Scientist: The target is ribosomal RNA large subunit methyltransferase E from the TACK group, possibly just one domain: MPAKRQVLGDFYYREAKKRGFRSRSALKLLELARRFQIFREGDCVLDLGAAPGGWLQVARDFVGPAGRVIGVDLSEIEPLPFDNVYLVKGDVFDPSVNRKIMEIAGGPVDVVLSDLAPKFSGIHDLDHARQVELARAALKLAGTMIRPGGRMVLKLIMGSEFDKFLGEVRRMFQSVRLYKPKASRESSSEIYLVCKGLRCLSNQKP

The starting binder is a nanobody, numbered sequentially along its chain: EVQLVESGGGVVQPGGSLRLSCVASRILSPDAIMAWYRQTPGNQRDWLATIMPGNSTSYADSVKGRFTVSRDNAKNTVYLQMNSLRPEDTALYYCRDLQRQYWGQGTLVTVSS

Predicted complex (target, then binder):
Amino acid sequence: MPAKRQVLGDFYYREAKKRGFRSRSALKLLELARRFQIFREGDCVLDLGAAPGGWLQVARDFVGPAGRVIGVDLSEIEPLPFDNVYLVKGDVFDPSVNRKIMEIAGGPVDVVLSDLAPKFSGIHDLDHARQVELARAALKLAGTMIRPGGRMVLKLIMGSEFDKFLGEVRRMFQSVRLYKPKASRESSSEIYLVCKGLRCLSNQKP
Amino acid sequence: EVQLVESGGGVVQPGGSLRLSCVASRILSPDAIMAWYRQTPGNQRDWLATIMPGNSTSYADSVKGRFTVSRDNAKNTVYLQMNSLRPEDTALYYCRDLQRQYWGQGTLVTVSS
């Protein structure tokens, strides 16, 4: 008999492949989307750090042909066979890349997805600090791009800066839920923030 | 309204062990994410350990290998097993429900010879 944890890991990997998803992480987003109703048909979705494209596939499935899905990554993403999925190569934190994204979107987006992560060193406190720094940058960018009432999904790991960061997120969004997807590896310390109801600019003052 | 009650603190010699308990006043959600923190005088509360649904755990580097978080859903209780205690582990220890932002009152651990 194979070890139970190894069989579980193989299951999610094979399940992603059976569905034609480019990555195991697609199953994480599928789970989040079903549980928290992140997407609506016709939504405009921006995926930060989208390569290889598994989250783009999931988002496209939910928003349908009337929606728009935009992936941005430093790496080249192989095209998907849909005319409403757009791929931008570049650093999303670069203003020129950001401007191109907004031109493609034609206005504010409904949902921002961020599965961004640093290269983990294995030193938990350092990895947490780097993850929070990246998450904060993504949050700040998303705040300029998401329409009022819009949504965000954001990866974190637990650590000493979590509470301060959660406070920052809650000042921007009306609802913030924490969740660990079942499709995540058992040994993974990742959690996701599912954020809904981006506040109006006038309500963002202290 | 959920109340969290920590217990099991006390005085222990360096190298000793203690087991802290955190009992919730209401049944915790199956999806609850529970954490342990500690606070020394004059400092902010420091995160120590988290236990997630499915019993996935994570630890601050300062306690990894010495502390173990666990839970018993039937007893509505979260535990922190603390081994190889050091004087710098002296603190007020708190249990927390991360999703509902509830804190316990804390239980004091003193490690001294």
């Amino acid at each position: 008999m194979p070890a139970k944890r190894q069989v579980l890991g193989d299951f999610y990997y094979r399940e992603a492949k059976k569905r034609g998803f480019r990555s195991r992480s697609a199953l994480k987003l599928l789970e989040l989307a079903r549980r928290f109703q992140i997407f609506r048909e016709g939504d405009c979705v921006l995926d930060l750090g989208a390569a290889p494209g598994g989250w783009l596939q999931v988002a496209r499935d939910f928003v349908g042909p009337a929606g728009r899905v935009i992936g941005v990554d430093l790496s080249e993403i192989e095209p998907l066979p849909f005319d409403n999925v757009y791929l931008v190569k570049g650093d999303v934190f670069d203003p020129s890349v950001n401007r191109k994204i907004m031109e493609i979107a034609g206005g504010p987006v409904d949902v921002v997805l961020s599965d961004l992560a640093p290269k983990f060193s294995g030193i938990h406190d350092l990895d947490h600090a780097r993850q929070v720094e990246l998450a904060r940058a993504a949050l700040k960018l998303a705040g300029t791009m998401i329409r009022p009432g819009g949504r965000m999904v954001l990866k974190l790991i637990m650590g000493s800066e979590f509470d301060k960061f959660l406070g920052e997120v809650r000042r921007m969004f009306q609802s913030v839920r924490l969740y660990k997807p079942k499709a995540s590896r058992e040994s993974s310390s990742e959690i996701y923030l599912v954020c809904k109801g981006l506040r109006c600019l006038s309500n963002q003052k202290p | 309204e959920v109340q969290l009650v920590e217990s099991g603190g006390g005085v222990v010699q360096p190298g000793g062990s203690l087991r802290l308990s955190c009992v919730a006043s209401r049944i915790l959600s199956p999806d609850a994410i529970m954490a342990w923190y500690r606070q020394t005088p004059g400092n902010q509360r420091d995160w120590l350990a988290t236990i997630m649904p499915g019993n996935s755990t994570s630890y601050a580097d300062s306690v990894k290998g010495r502390f173990t978080v666990s839970r018993d859903n039937a007893k509505n209780t979260v535990y922190l097993q603390m081994n190889s205690l050091r004087p710098e582990d002296t603190a007020l220890y708190y249990c927390r429900d991360l999703q509902r932002q509830y804190w316990g009152q804390g239980t004091l651990v003193t490690v001294s010879s």

Where does it sit?

Colleague: Structures and effects on binding here are a prediction model's presumably reasonable guesses, not measurements. The site spans the target's helical Asp163 and Arg170, strand residues Leu178 and Ile191, and loops carrying His124, Met158 and Lys180. The binder's CDR2 meets Met158 and Lys180, CDR3 reaches Asp163 and Leu178, and CDR1 pairs with Arg35.

Scientist: What does G54R do in CDR2?

Colleague: It is predicted to boost binding greatly, and becomes the running best. Glycine has no stable contact, whereas arginine hydrogen-bonds to the target's Pro181 backbone and lies against Lys182. Its long side chain seems suited to reaching this loop's carbonyls, despite the nearby positive charges.

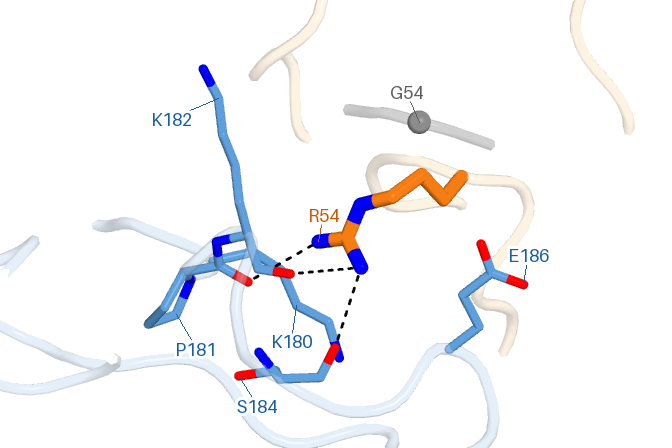
G54R near the target's Lys180, Pro181 and Lys182, with the old side chain gray, the new one orange and target residues blue. Here and below, any dashes link polar atoms that lie close in one sampled model; a bond that most other predictions lack is treated as absent in the text.

Scientist: And P53L, next door?

Colleague: That mutant is less likely to bind, by the model. Proline rests on the target's Lys180, while leucine meets Lys182. The binder's Arg54 gains a salt bridge to Glu186 but loses its Pro181 bond, so proline's rigidity may help aim it.

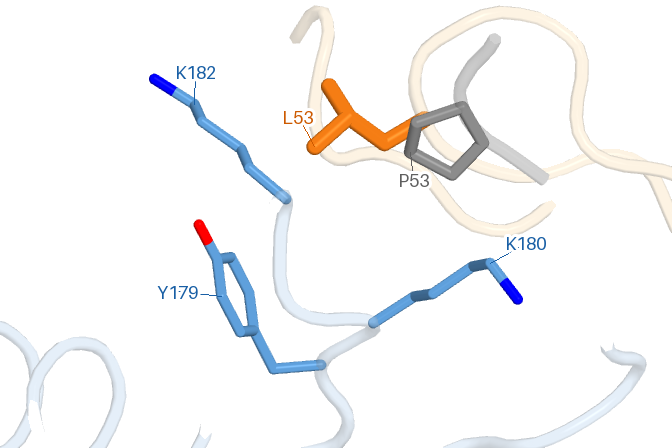
P53L beside the target's Lys180 and Lys182.

Scientist: What about L98M in CDR3?

Colleague: It is predicted to be harmless but no improvement, so leucine stays. Both side chains touch the target's Met158, and methionine exchanges Leu178 for Phe162, apparently an even trade of hydrophobic contacts.

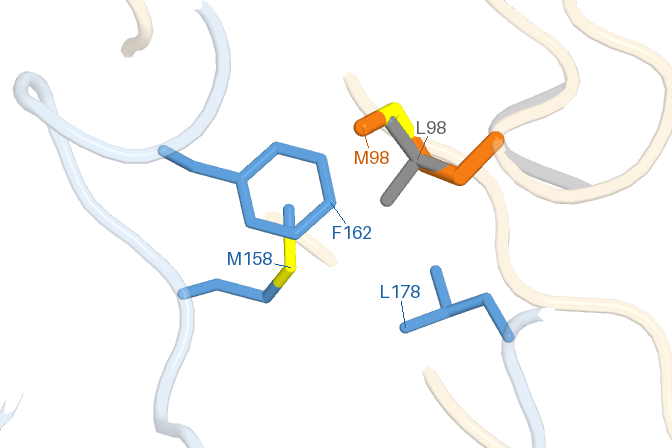
L98M with the target's Met158, Phe162 and Leu178.

Scientist: Suppose the charge at 54 is reversed, with R54E?

Colleague: The model expects diminished binding. Glutamate forms a salt bridge with the target's Lys180 but gives up Pro181 and Lys182, and the binder's Pro53 leaves Lys180. Matching the loop's charge seems worth less than bonding to its backbone, so arginine stays.

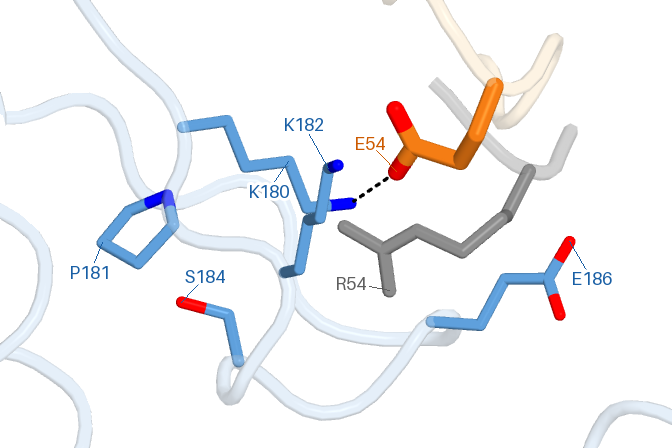
R54E near the target's Lys180, Pro181 and Lys182.

Scientist: How does L98Y fare?

Colleague: This substitution is predicted to be helpful, and joins G54R in the running best. Tyrosine keeps leucine's contacts with the target's Met158 and Leu178, adds Phe162, Asp163 and Leu166, and bonds through its own backbone to Arg170. The ring probably spans a patch that leucine and methionine only partly cover, outweighing losses such as the hydrogen bond from the binder's Tyr37 to Asp163.

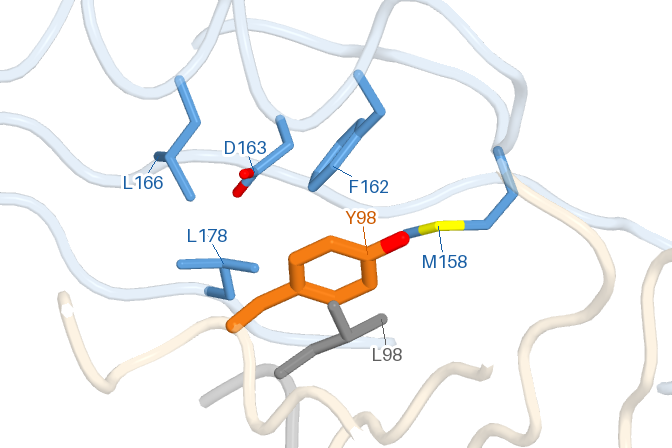
L98Y among the target's Met158, Phe162, Asp163, Leu166 and Leu178.

Scientist: What happens with R96S, also in CDR3?

Colleague: Predicted binding falls. Arginine makes a salt bridge with the target's Asp163, while the short, neutral serine holds no lasting contact. That charge pair appears worth keeping.

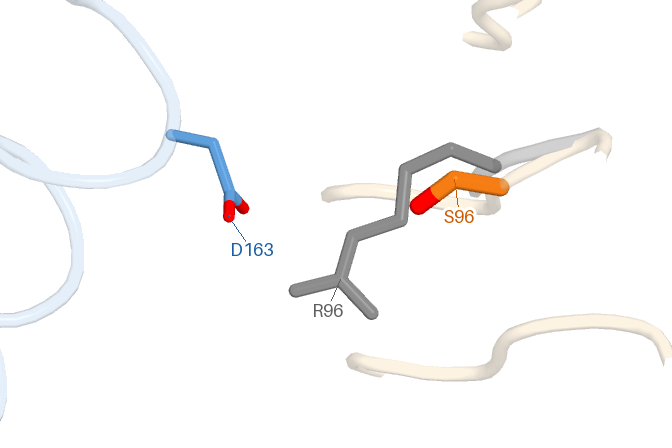
R96S opposite the target's Asp163.

Scientist: And Q99V, further along that loop?

Colleague: It is predicted to be very harmful. In the running best, glutamine hydrogen-bonds to the target's Val176 backbone, rests on Arg177, and bonds to Arg170 through its own backbone. Valine only grazes Arg170, and the binder's Tyr98 loses Leu166 and Leu178. A short side chain without hydrogen-bond donors presumably cannot secure CDR3 along this strand.

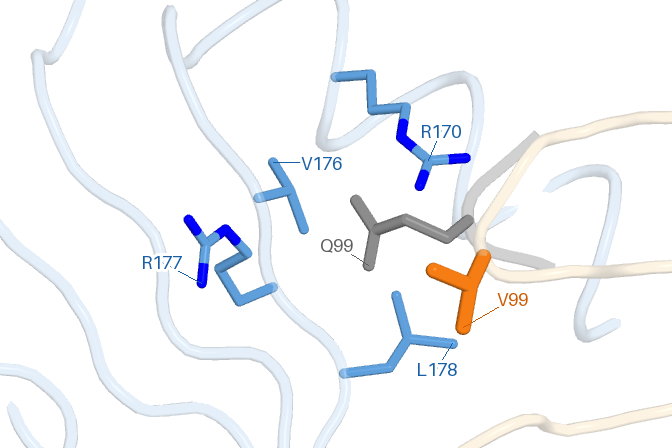
Q99V by the target's Arg170, Val176, Arg177 and Leu178.

Scientist: What does T50L do in CDR2?

Colleague: The model makes this mutant far less likely to bind. Threonine and leucine both touch the target's Met158, so that contact doesn't explain it. However, the binder's Met52 loses Met158, Pro53 loses Lys180, and Tyr98 loses Asp163, which suggests that the extra bulk displaces its neighbours.

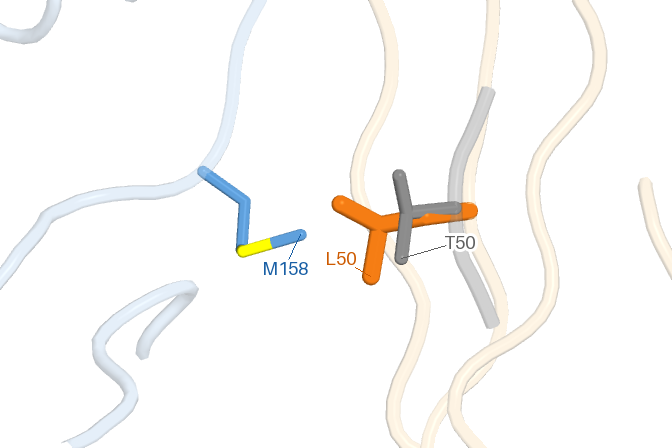
T50L against the target's Met158.

Scientist: What about I33G in CDR1?

Colleague: Binding is predicted to diminish sharply. Isoleucine nestles against the target's Leu178 and Ile191, and glycine has no side chain to offer them. The substitution probably leaves a hydrophobic gap, and it costs CDR2 several contacts too.

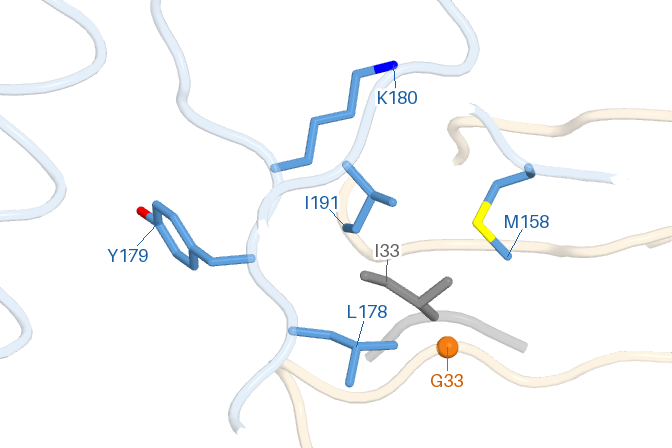
I33G near the target's Leu178 and Ile191.

Scientist: Back at 54, how is R54Q?

Colleague: Harmful, the model predicts. In the running best, arginine bonds to the backbone of both Lys180 and Pro181 on the target. Glutamine touches Lys182 and Glu186 but makes neither bond, perhaps for lack of reach, and the binder's Pro53 again leaves Lys180.

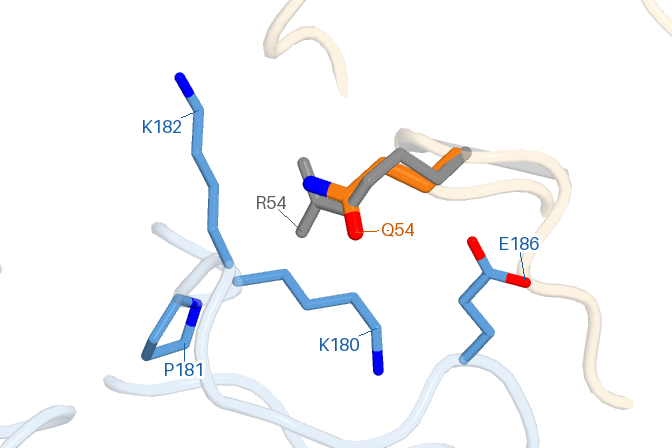
R54Q with the target's Lys180, Pro181, Lys182 and Glu186.

Scientist: And S58K in CDR2?

Colleague: Predicted binding is about unchanged, so serine stays. Its hydrogen bond to the target's His124 gives way to lysine's packing against His124, Met158 and Ser189. The binder's Trp47, Met52 and Asp61 each lose a contact, which may cancel any gain.

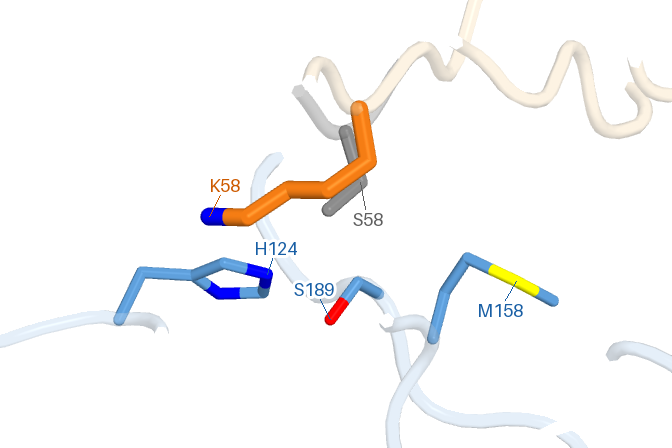
S58K beside the target's His124, Met158 and Ser189.

Scientist: What does S56F do in the same loop?

Colleague: It is predicted to be neutral, and isn't carried forward. Serine touches the target's Lys180 and bonds to the Glu186 backbone. Phenylalanine loses that bond but lies against Lys180, Arg185 and Glu186, so added surface seems merely to compensate.

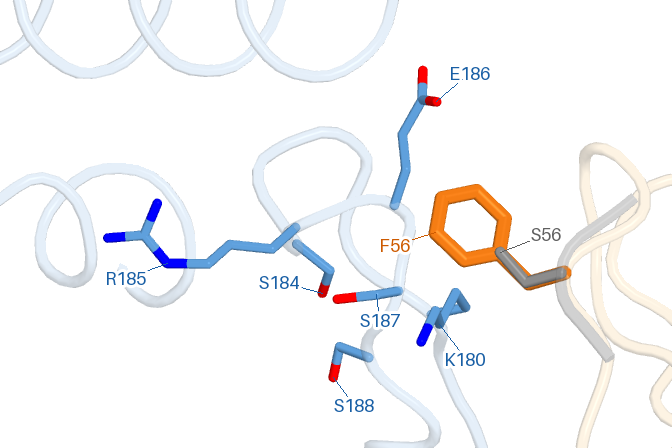
S56F near the target's Lys180, Arg185 and Glu186.

Scientist: How about Q99D?

Colleague: By the model, binding becomes far less likely. Aspartate only brushes the target's Arg170 and Leu178, losing glutamine's hydrogen bonds and its Arg177 contact. Like valine, it is shorter and has no side-chain donor for a backbone carbonyl, and the nearby arginines apparently don't make up for that.

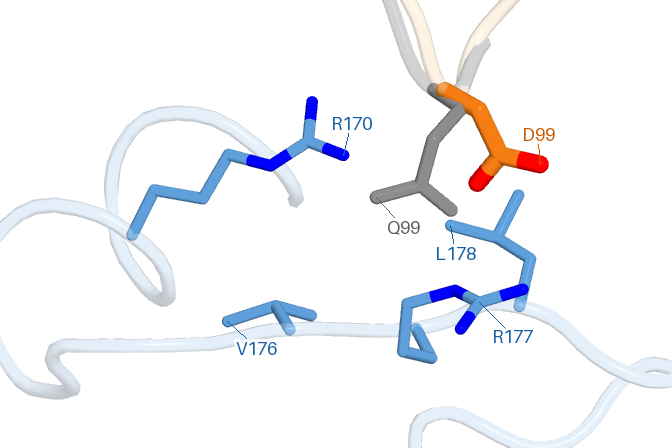
Q99D by the target's Arg170, Val176, Arg177 and Leu178.

Scientist: And M52L in CDR2?

Colleague: The prediction is that it's harmless, with no gain, so methionine remains. Both residues contact the target's Met158, Lys180, Ser189 and Ile191, suggesting that either similarly sized hydrophobic side chain fills the space.

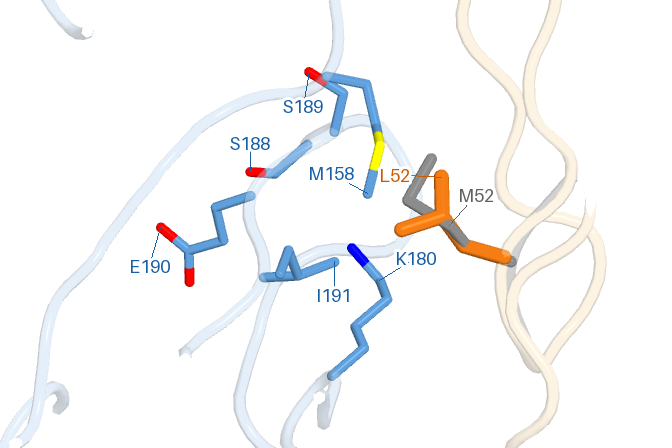
M52L among the target's Met158, Lys180, Ser189 and Ile191.

Scientist: What comes of R54V?

Colleague: It is predicted to diminish binding. Valine just skims the target's Glu186, without arginine's backbone bonds or Lys182 contact, while the binder's Met52 and Pro53 each lose a partner. As with glutamate and glutamine, the missing hold on the backbone is the likely cause.

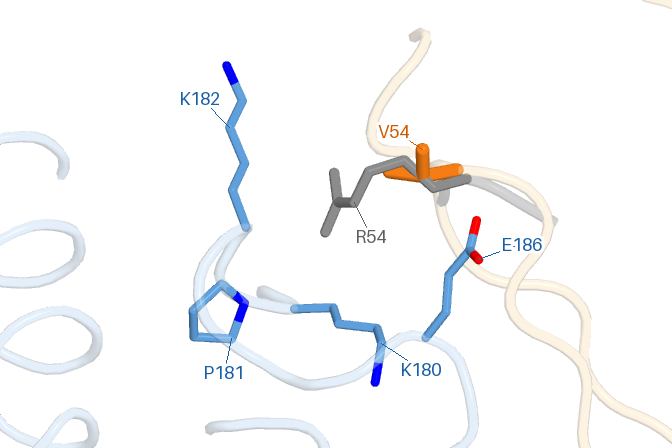
R54V near the target's Lys180, Pro181, Lys182 and Glu186.

Scientist: And S58A?

Colleague: That substitution is predicted to be helpful, and enters the running best. Serine's hydrogen bond to the target's His124 disappears, and alanine settles against Met158. Lysine reaches Met158 too, but alanine's small methyl group may do so without disturbing its neighbours.

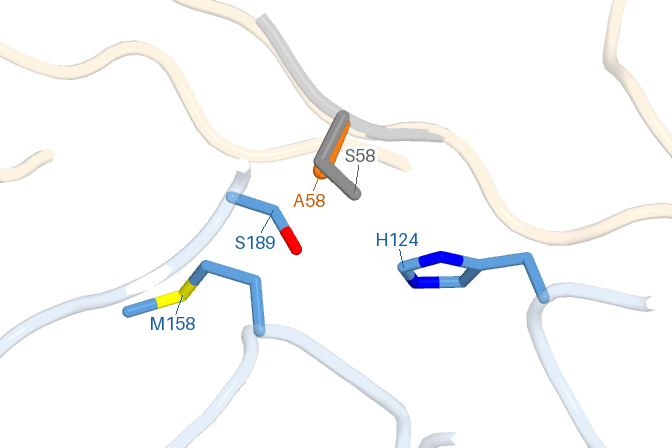
S58A with the target's His124, Met158 and Ser189.

Scientist: Which design is best overall?

Colleague: The one combining G54R, L98Y and S58A, which is far more likely to bind than the start, by the model, and has a confidently predicted interface: EVQLVESGGGVVQPGGSLRLSCVASRILSPDAIMAWYRQTPGNQRDWLATIMPRNSTAYADSVKGRFTVSRDNAKNTVYLQMNSLRPEDTALYYCRDYQRQYWGQGTLVTVSS

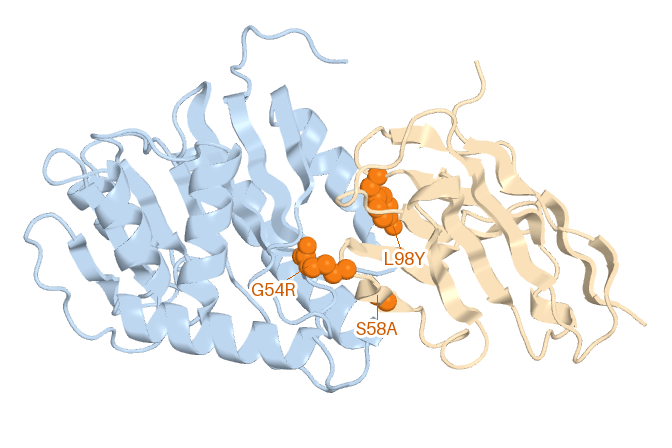
The whole final complex, with the target pale blue, the binder pale orange and the side chains that differ from the start as orange spheres.

Scientist: So what does this target want from a binder?

Colleague: The predictions favor close hydrophobic packing around its Met158, Leu178 and Ile191. On the binder, that means isoleucine at 33, a broad tyrosine ring at 98, methionine or leucine at 52, and compact residues at 50 and 58, namely threonine and alanine. They also favor long polar side chains that reach the target's backbone: Arg54, supported by Pro53, for the Lys180–Pro181 loop, and Gln99 for the Val176–Leu178 strand. The binder's Arg96 supplies the charge partner for Asp163, while position 56 accepts serine or phenylalanine.

They disfavor enlarging 50, emptying 33, replacing Pro53 with leucine, or shortening 54, 96 or 99. An acidic residue at 54 or 99 is no substitute for those backbone hydrogen bonds, even with the target's lysines and arginines close by.